# Side-chain swaps in a minibinder against PqqD

The target was coenzyme PQQ synthesis protein D (PqqD) from Actinomycetes.

Target sequence: MERIEVDLHDRGNAAVLRLPPRRFPGVLIQGDSLSVLREDVELVRAALRAGDLVTAREWADHLGAELDALLGHYVAVLDRDGITLPFVRPPPPPGPTAGPAPDWAGDGG

Starting binder sequence: SLLIQAMAFMEEKFKEDVEKLVEKYGEDSMTQIKRAVKFAAKDVVLEARKRAEEKGLEDEEITSEMVQEVVEENGPKFWKKHKKELLEFLNQ

Backbone model:
Amino acid sequence: MERIEVDLHDRGNAAVLRLPPRRFPGVLIQGDSLSVLREDVELVRAALRAGDLVTAREWADHLGAELDALLGHYVAVLDRDGITLPFVRPPPPPGPTAGPAPDWAGDGG
Amino acid sequence: SLLIQAMAFMEEKFKEDVEKLVEKYGEDSMTQIKRAVKFAAKDVVLEARKRAEEKGLEDEEITSEMVQEVVEENGPKFWKKHKKELLEFLNQ
């Protein structure tokens, strides 16, 4: 087991922190949350194999909205802390299918 | 989104049961508990779409009242299924 100091930019379900010697912060995704993300993808794949494109799209849109919220949280934290984004700034998410922030992006508090 | 609506209705209907699960198994189990609610809500959406198809309705014509009806009629069955799988996992 190794112990190191990190730059902690946000503490929460999806912590934002920088591991030295990395240049940019990352998002810490808990293993159980990562497992659920994988299951969400498998449900999209299953709907596609069944030829049920409407269901596949709905599951994919929800997954996309969850990822958009997580990335939006990351962007907001880096903007707050004056850190340049390590990618092209994403456009705002689409309106009607945008849901509430997922659990790992915080509870909006 | 039909899934957001279904999740909200299922969370409200089974709120006390969810609270008991969190109390018994702790906050570390929250992600898996929420997964069970979401998957039960996905079952609600699939049933609502099946009923709409049987009535010749387009997907856009599914109302929140139709989703609530599925939650009242089938929600306990869907929750029981996913709660059973959750408990088998949590008790390993």
């Amino acid at each position: 087991m190794e112990r190191i100091e990190v730059d902690l930019h946000d503490r929460g379900n999806a912590a934002v922190l920088r591991l030295p010697p990395r240049r940019f912060p990352g998002v810490l995704i808990q293993g159980d949350s990562l497992s659920v993300l994988r299951e969400d993808v498998e449900l999209v794949r299953a709907a596609l194999r069944a030829g049920d494109l409407v269901t596949a799209r709905e599951w994919a849109d929800h997954l996309g909205a969850e990822l958009d919220a997580l990335l939006g949280h990351y962007v907001a934290v880096l903007d707050r802390d004056g850190i340049t984004l390590p990618f092209v700034r994403p456009p705002p998410p689409p309106g009607p299918t945008a849901g509430p922030a997922p659990d790992w992006a915080g509870d909006g508090g | 989104s039909l899934l957001i609506q279904a999740m909200a209705f299922m969370e409200e209907k089974f709120k006390e049961d969810v609270e008991k699960l969190v109390e018994k198994y702790g906050e570390d189990s929250m992600t898996q508990i929420k997964r069970a609610v979401k998957f039960a809500a996905k079952d609600v959406v699939l049933e609502a779409r099946k009923r709409a198809e049987e009535k010749g309705l387009e997907d856009e014509e599914i109302t929140s009242e139709m989703v609530q009806e599925v939650v009242e009629e089938n929600g306990p069955k869907f929750w029981k299924k996913h709660k059973k799988e959750l408990l088998e996992f949590l008790n390993q």

All structures and outcomes described here were predicted by computer, and none was measured.

## Variant 1: D28H

D28H, in the binder's second helix, was predicted to be neutral. The aspartate had only grazed target D32, so there was probably little to lose, and the histidine could not be placed reliably. The starting design remained the baseline for comparison.

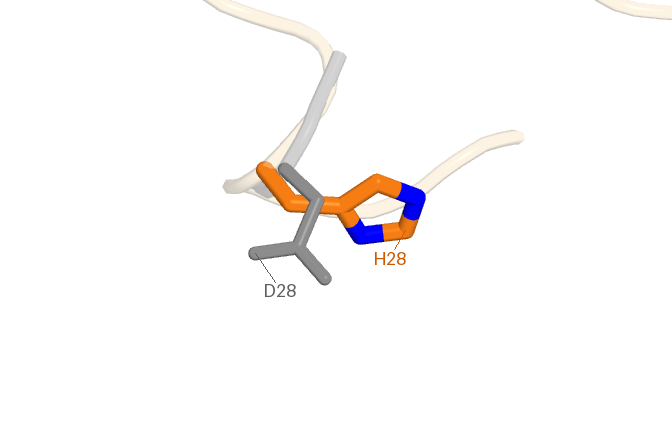
D28H, with no target residue near enough to draw; close-ups show the old side chain in gray, the new in orange and target residues in blue. In every panel, a dashed line is a polar contact in that particular model; some don't hold up in repeat predictions, and the text doesn't count them.

## Variant 2: R35H

With R35H in helix 2, predicted affinity fell, and the swap was dropped. Arginine had rested against target V36 and formed a salt bridge with target E39. Histidine's placement was uncertain, but a shorter, mostly uncharged side chain would probably struggle to keep that bridge.

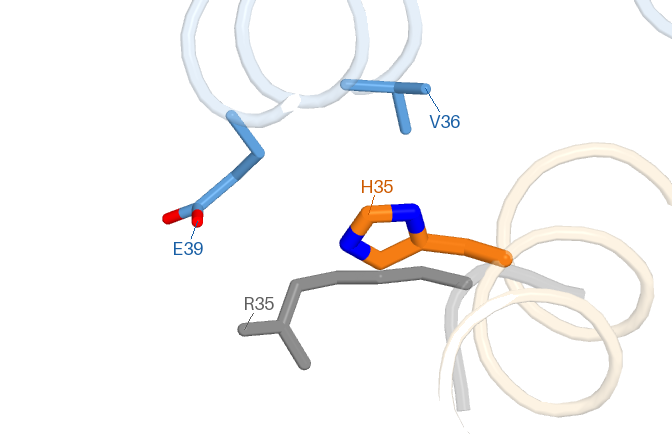
R35H beside target V36 and E39.

## Variant 3: H82Y

H82Y, in helix 3, scored level with the baseline and was not kept. Neither residue touched the target consistently, yet the binder shifted. Its M7 met target H62, and its K38 met target W59 and H62. Meanwhile, binder K42 left target D40 and L43, and binder V45 left W59. These gains and losses may have cancelled.

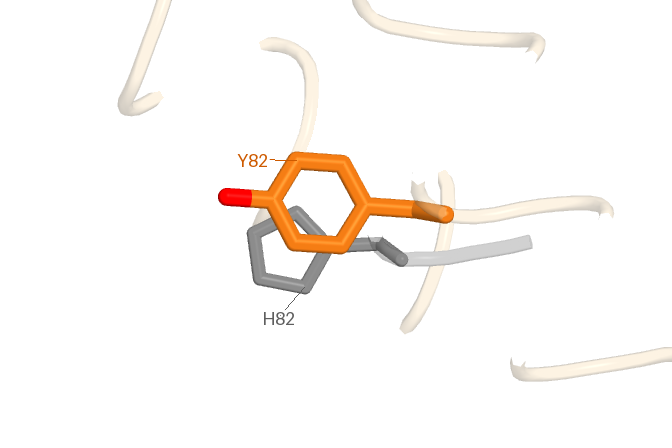
H82Y, with no target residue close enough to show.

## Variant 4: T31Y

The helix 2 swap T31Y was predicted to be deleterious and was discarded. Threonine had sat against target D32. A bulky ring may not fit there, although the tyrosine's position was too uncertain to tell.

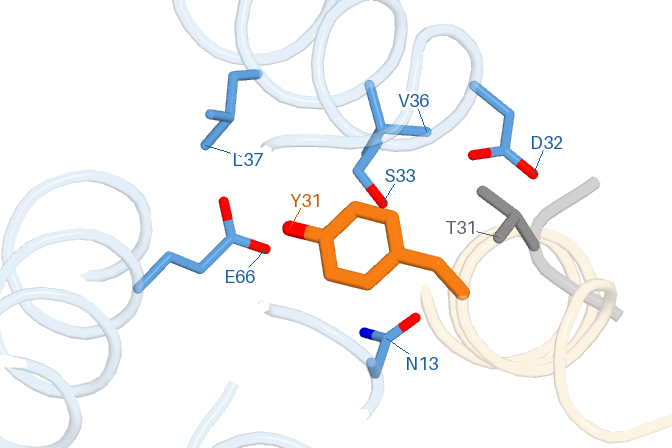
T31Y among target residues including D32, S33 and V36.

## Variant 5: K42M

K42M, in helix 2, raised predicted affinity sharply and became the baseline. Lysine had formed a salt bridge with target D40 and touched L43 and W59, whereas methionine kept only W59. The binder shifted, bringing its M7 against target H62 and its K38 against W59 and H62. Binder R35, V45 and L46 lost their packing against target V36, W59 and T55, respectively.

H82Y had produced a similar rearrangement without benefit, so the shift alone seems an unlikely explanation. More plausibly, methionine covered the tryptophan without the cost of pulling a charge out of water.

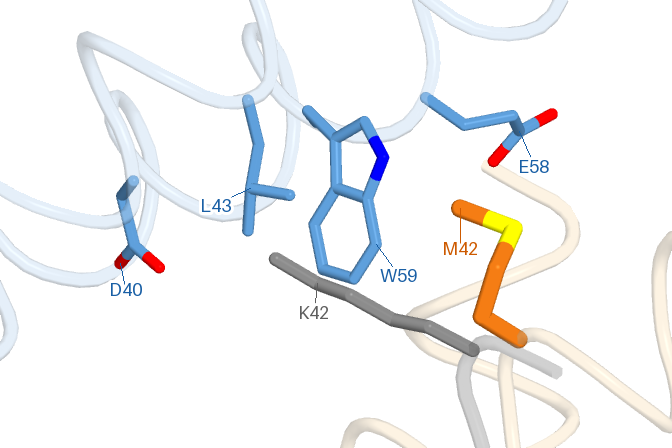
K42M with target D40, L43, E58 and W59.

## Variant 6: S1R

At the binder's N-terminus, S1R left predicted affinity about the same and was not adopted. Serine's hydrogen bond to target E58 gave way to backbone hydrogen bonds with E58 and D61. The added charge formed no salt bridge with either acid, which may explain the flat result.

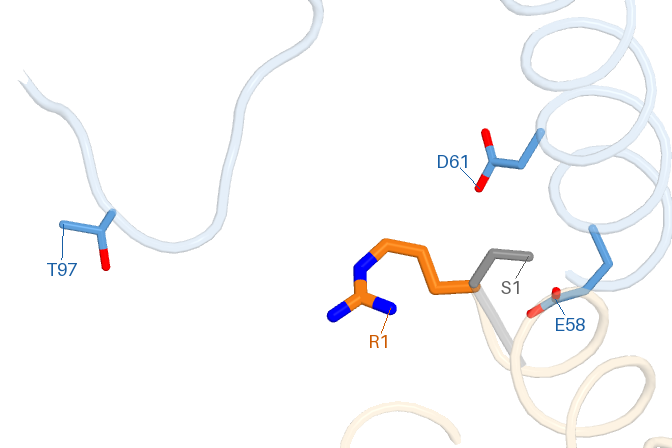
S1R near target E58, D61 and T97.

## Variant 7: V18L

The V18L variant, altered in helix 1, was expected to be a stronger binder and was carried forward. Valine had made no lasting target contact, but leucine, one carbon longer, reached target W104. Binder E19 and V22 also settled against W104, and binder E11 against target P102. Burying more of the tryptophan ring probably supplied the gain.

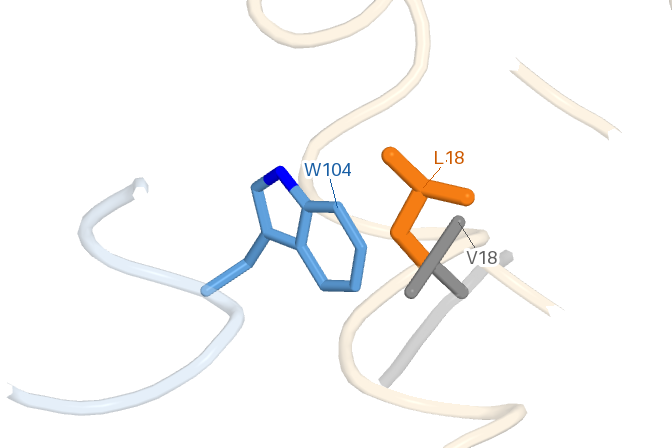
V18L beside target W104.

## Variant 8: M42Y

M42Y, in helix 2, scored far below the baseline, so methionine stayed. Tyrosine still lay against target W59, but binder R49 lost its contacts with target D52, V54 and T55 and paired with E58 instead. The rigid ring may have disturbed a neighbouring patch that flexible methionine left intact.

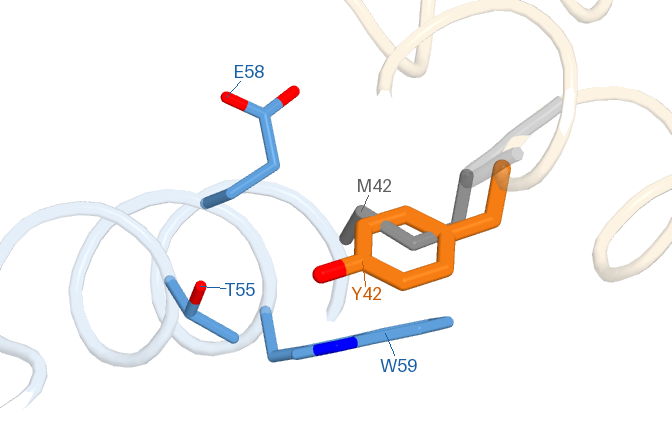
M42Y with target T55, E58 and W59.

## Variant 9: D59V

D59V, in the binder loop after helix 2, was predicted to be beneficial and joined the baseline. Both residues touched target V54, so the contacts alone did not explain the gain. A nonpolar valine probably suited that hydrophobic neighbour better than a carboxylate, which prefers to stay hydrated.

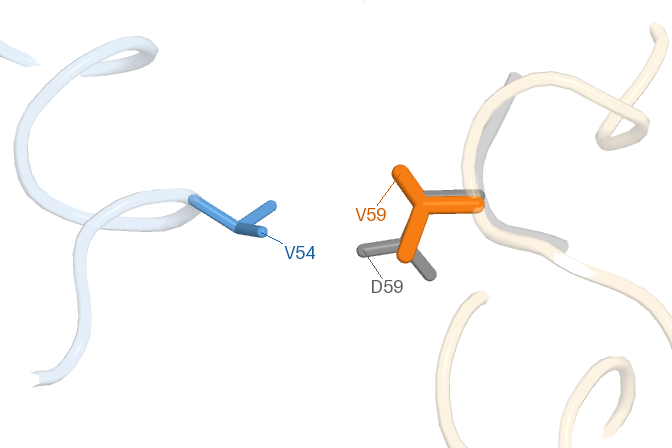
D59V next to target V54.

## Variant 10: E11K

Reversing a helix 1 charge with E11K made little difference to predicted affinity, and the baseline stood. Glutamate had touched target P102 and W104, while lysine kept only W104. Binder K15 also lost its salt bridge to target D103, and binder E19 left W104, suggesting that these contacts contributed little.

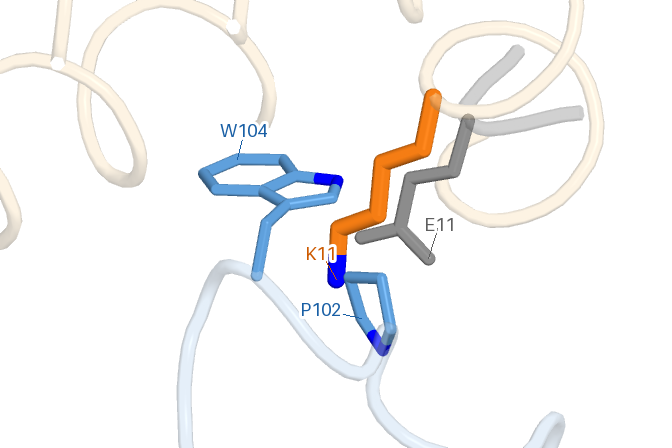
E11K with target P102 and W104.

## Variant 11: R49S

R49S, late in helix 2, lowered predicted affinity and was rejected. Arginine had made a salt bridge with target D52, leaned on V54 and hydrogen-bonded to T55. Serine, presumably too short, did none of this. New contacts from binder L2 and M42 to target E58 apparently could not compensate.

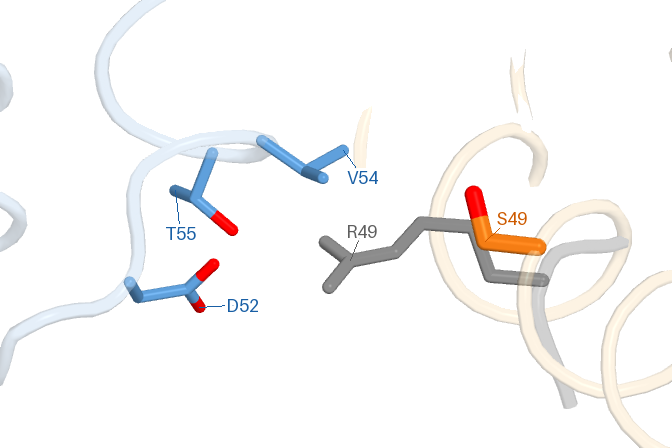
R49S with target D52, V54 and T55.

## Variant 12: T31Y

On the updated baseline, T31Y was again expected to give a weaker binder and was set aside. Threonine had touched target D32 and hydrogen-bonded to S33, whereas tyrosine merely rested against S33. Although binder R35 gained packing against target E39, losing the compact polar fit probably mattered more.

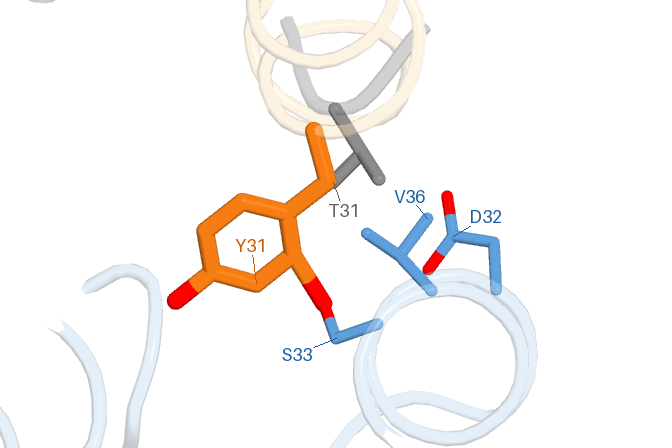
T31Y beside target D32, S33 and V36.

## Variant 13: S1Y

The N-terminal swap S1Y was predicted to be neutral, so serine remained. Tyrosine gave up the hydrogen bond to target E58, stayed against D61 and reached G95 and P96, while binder L2 gained packing against E58. Extra contact at a chain end may count for little because termini are often mobile.

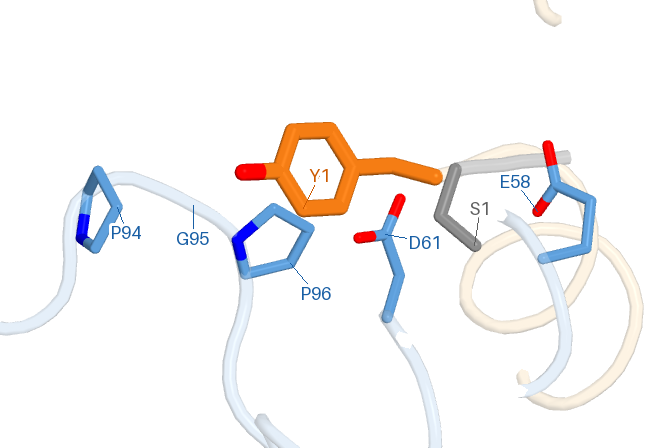
S1Y near target E58, D61, P94, G95 and P96.

## Variant 14: F39L

Predicted affinity fell with F39L in helix 2, and phenylalanine was retained. Its ring had spanned target E39, L43 and W59, but leucine reached only W59. The smaller side chain probably left too much of this patch uncovered, despite new packing from binder R35 to target E39 and a hydrogen bond from binder K38 to target H62.

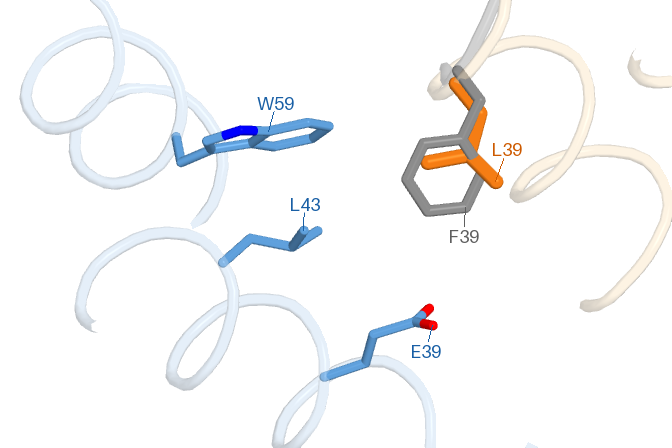
F39L with target E39, L43 and W59.

## Variant 15: F14E

F14E, in helix 1, scored about the same as the baseline and was not taken further. Neither residue had a persistent partner on the target, which may be why such a large chemical change went unnoticed.

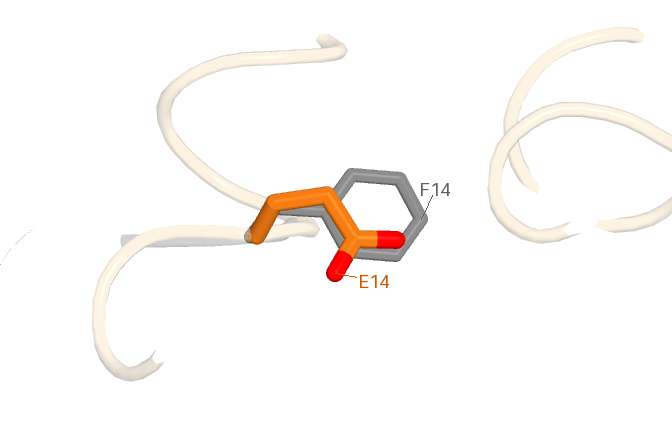
F14E, with no target residue within drawing range.

## Variant 16: V45E

V45E, in helix 2, was predicted to be strongly deleterious, so valine stayed. In the baseline, valine made no stable target contact. Glutamate hydrogen-bonded to target W59 but also pressed against target E58, and repulsion between the negative charges probably outweighed the new bond.

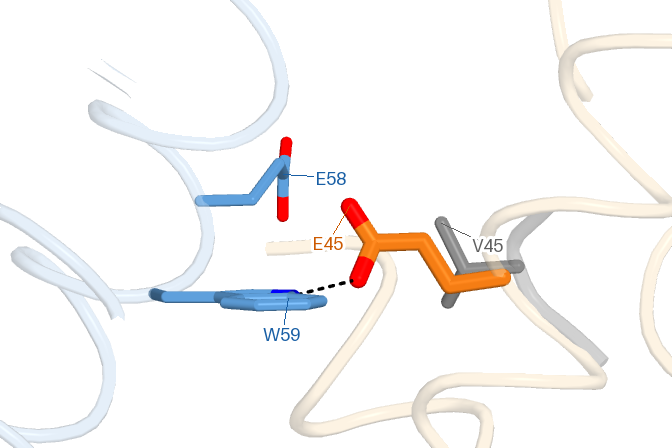
V45E beside target E58 and W59.

## Variant 17: T31K

The T31K variant, changed early in helix 2, scored below the baseline and was dropped. Lysine touched target D32, S33 and V36 and hydrogen-bonded to the backbone of G109, but lost threonine's bond to S33. As with tyrosine, a larger side chain seemed a poor substitute for a small, well-placed hydroxyl.

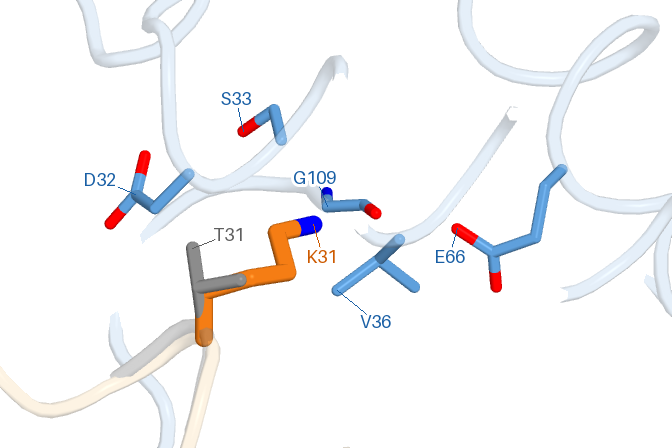
T31K with target D32, S33, V36, E66 and G109.

## Variant 18: E27M

E27M, near the start of helix 2, left predicted affinity essentially unchanged and was not kept. Glutamate had no regular target contact, and methionine reached target G108. A glycine near the chain's end probably offered little surface to bury.

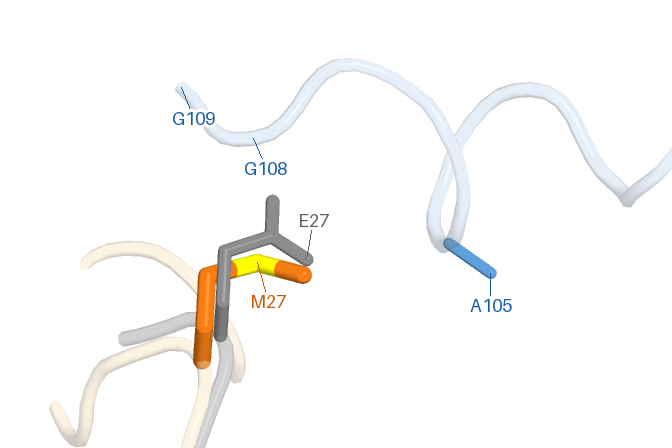
E27M near target A105, G108 and G109.

## What this target wants from a binder

The best design combined K42M, V18L and D59V and was expected to be a far stronger binder than the start. Its interface was modelled with confidence.

Final sequence: SLLIQAMAFMEEKFKEDLEKLVEKYGEDSMTQIKRAVKFAAMDVVLEARKRAEEKGLEVEEITSEMVQEVVEENGPKFWKKHKKELLEFLNQ

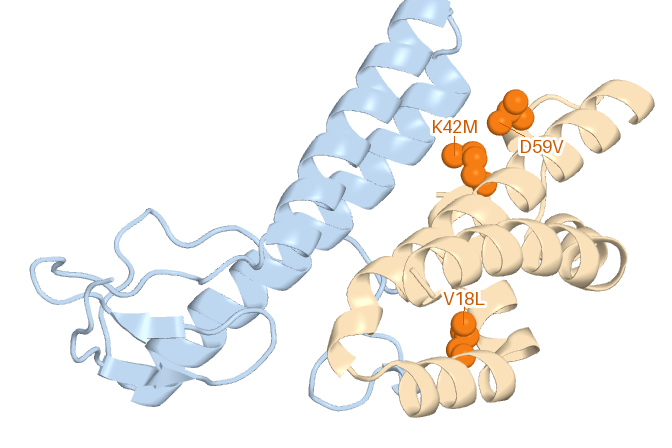
The final complex, with the target pale blue, the binder pale orange and side chains that differ from the start as orange spheres.

The predictions favored nonpolar side chains of suitable shape over the target's hydrophobic residues. Around target W59, that meant flexible methionine at binder position 42 and a broad aromatic ring at 39. Target W104 was better served by leucine than valine at binder position 18, and target V54 by valine than aspartate at binder position 59.

Among polar contacts, they favored long, positive arginines at binder positions 35 and 49, facing target E39 and D52, and a small threonine at 31 to hydrogen-bond with target S33. Binder L3 and K38 also lay against target W59 and H62, but were never swapped.

The models argued against lysine or tyrosine at binder positions 31 and 42, smaller side chains at 35, 39 and 49, and a negative charge at 45 beside target E58. The swaps tried at binder positions 1, 11, 14, 27, 28 and 82 made little predicted difference.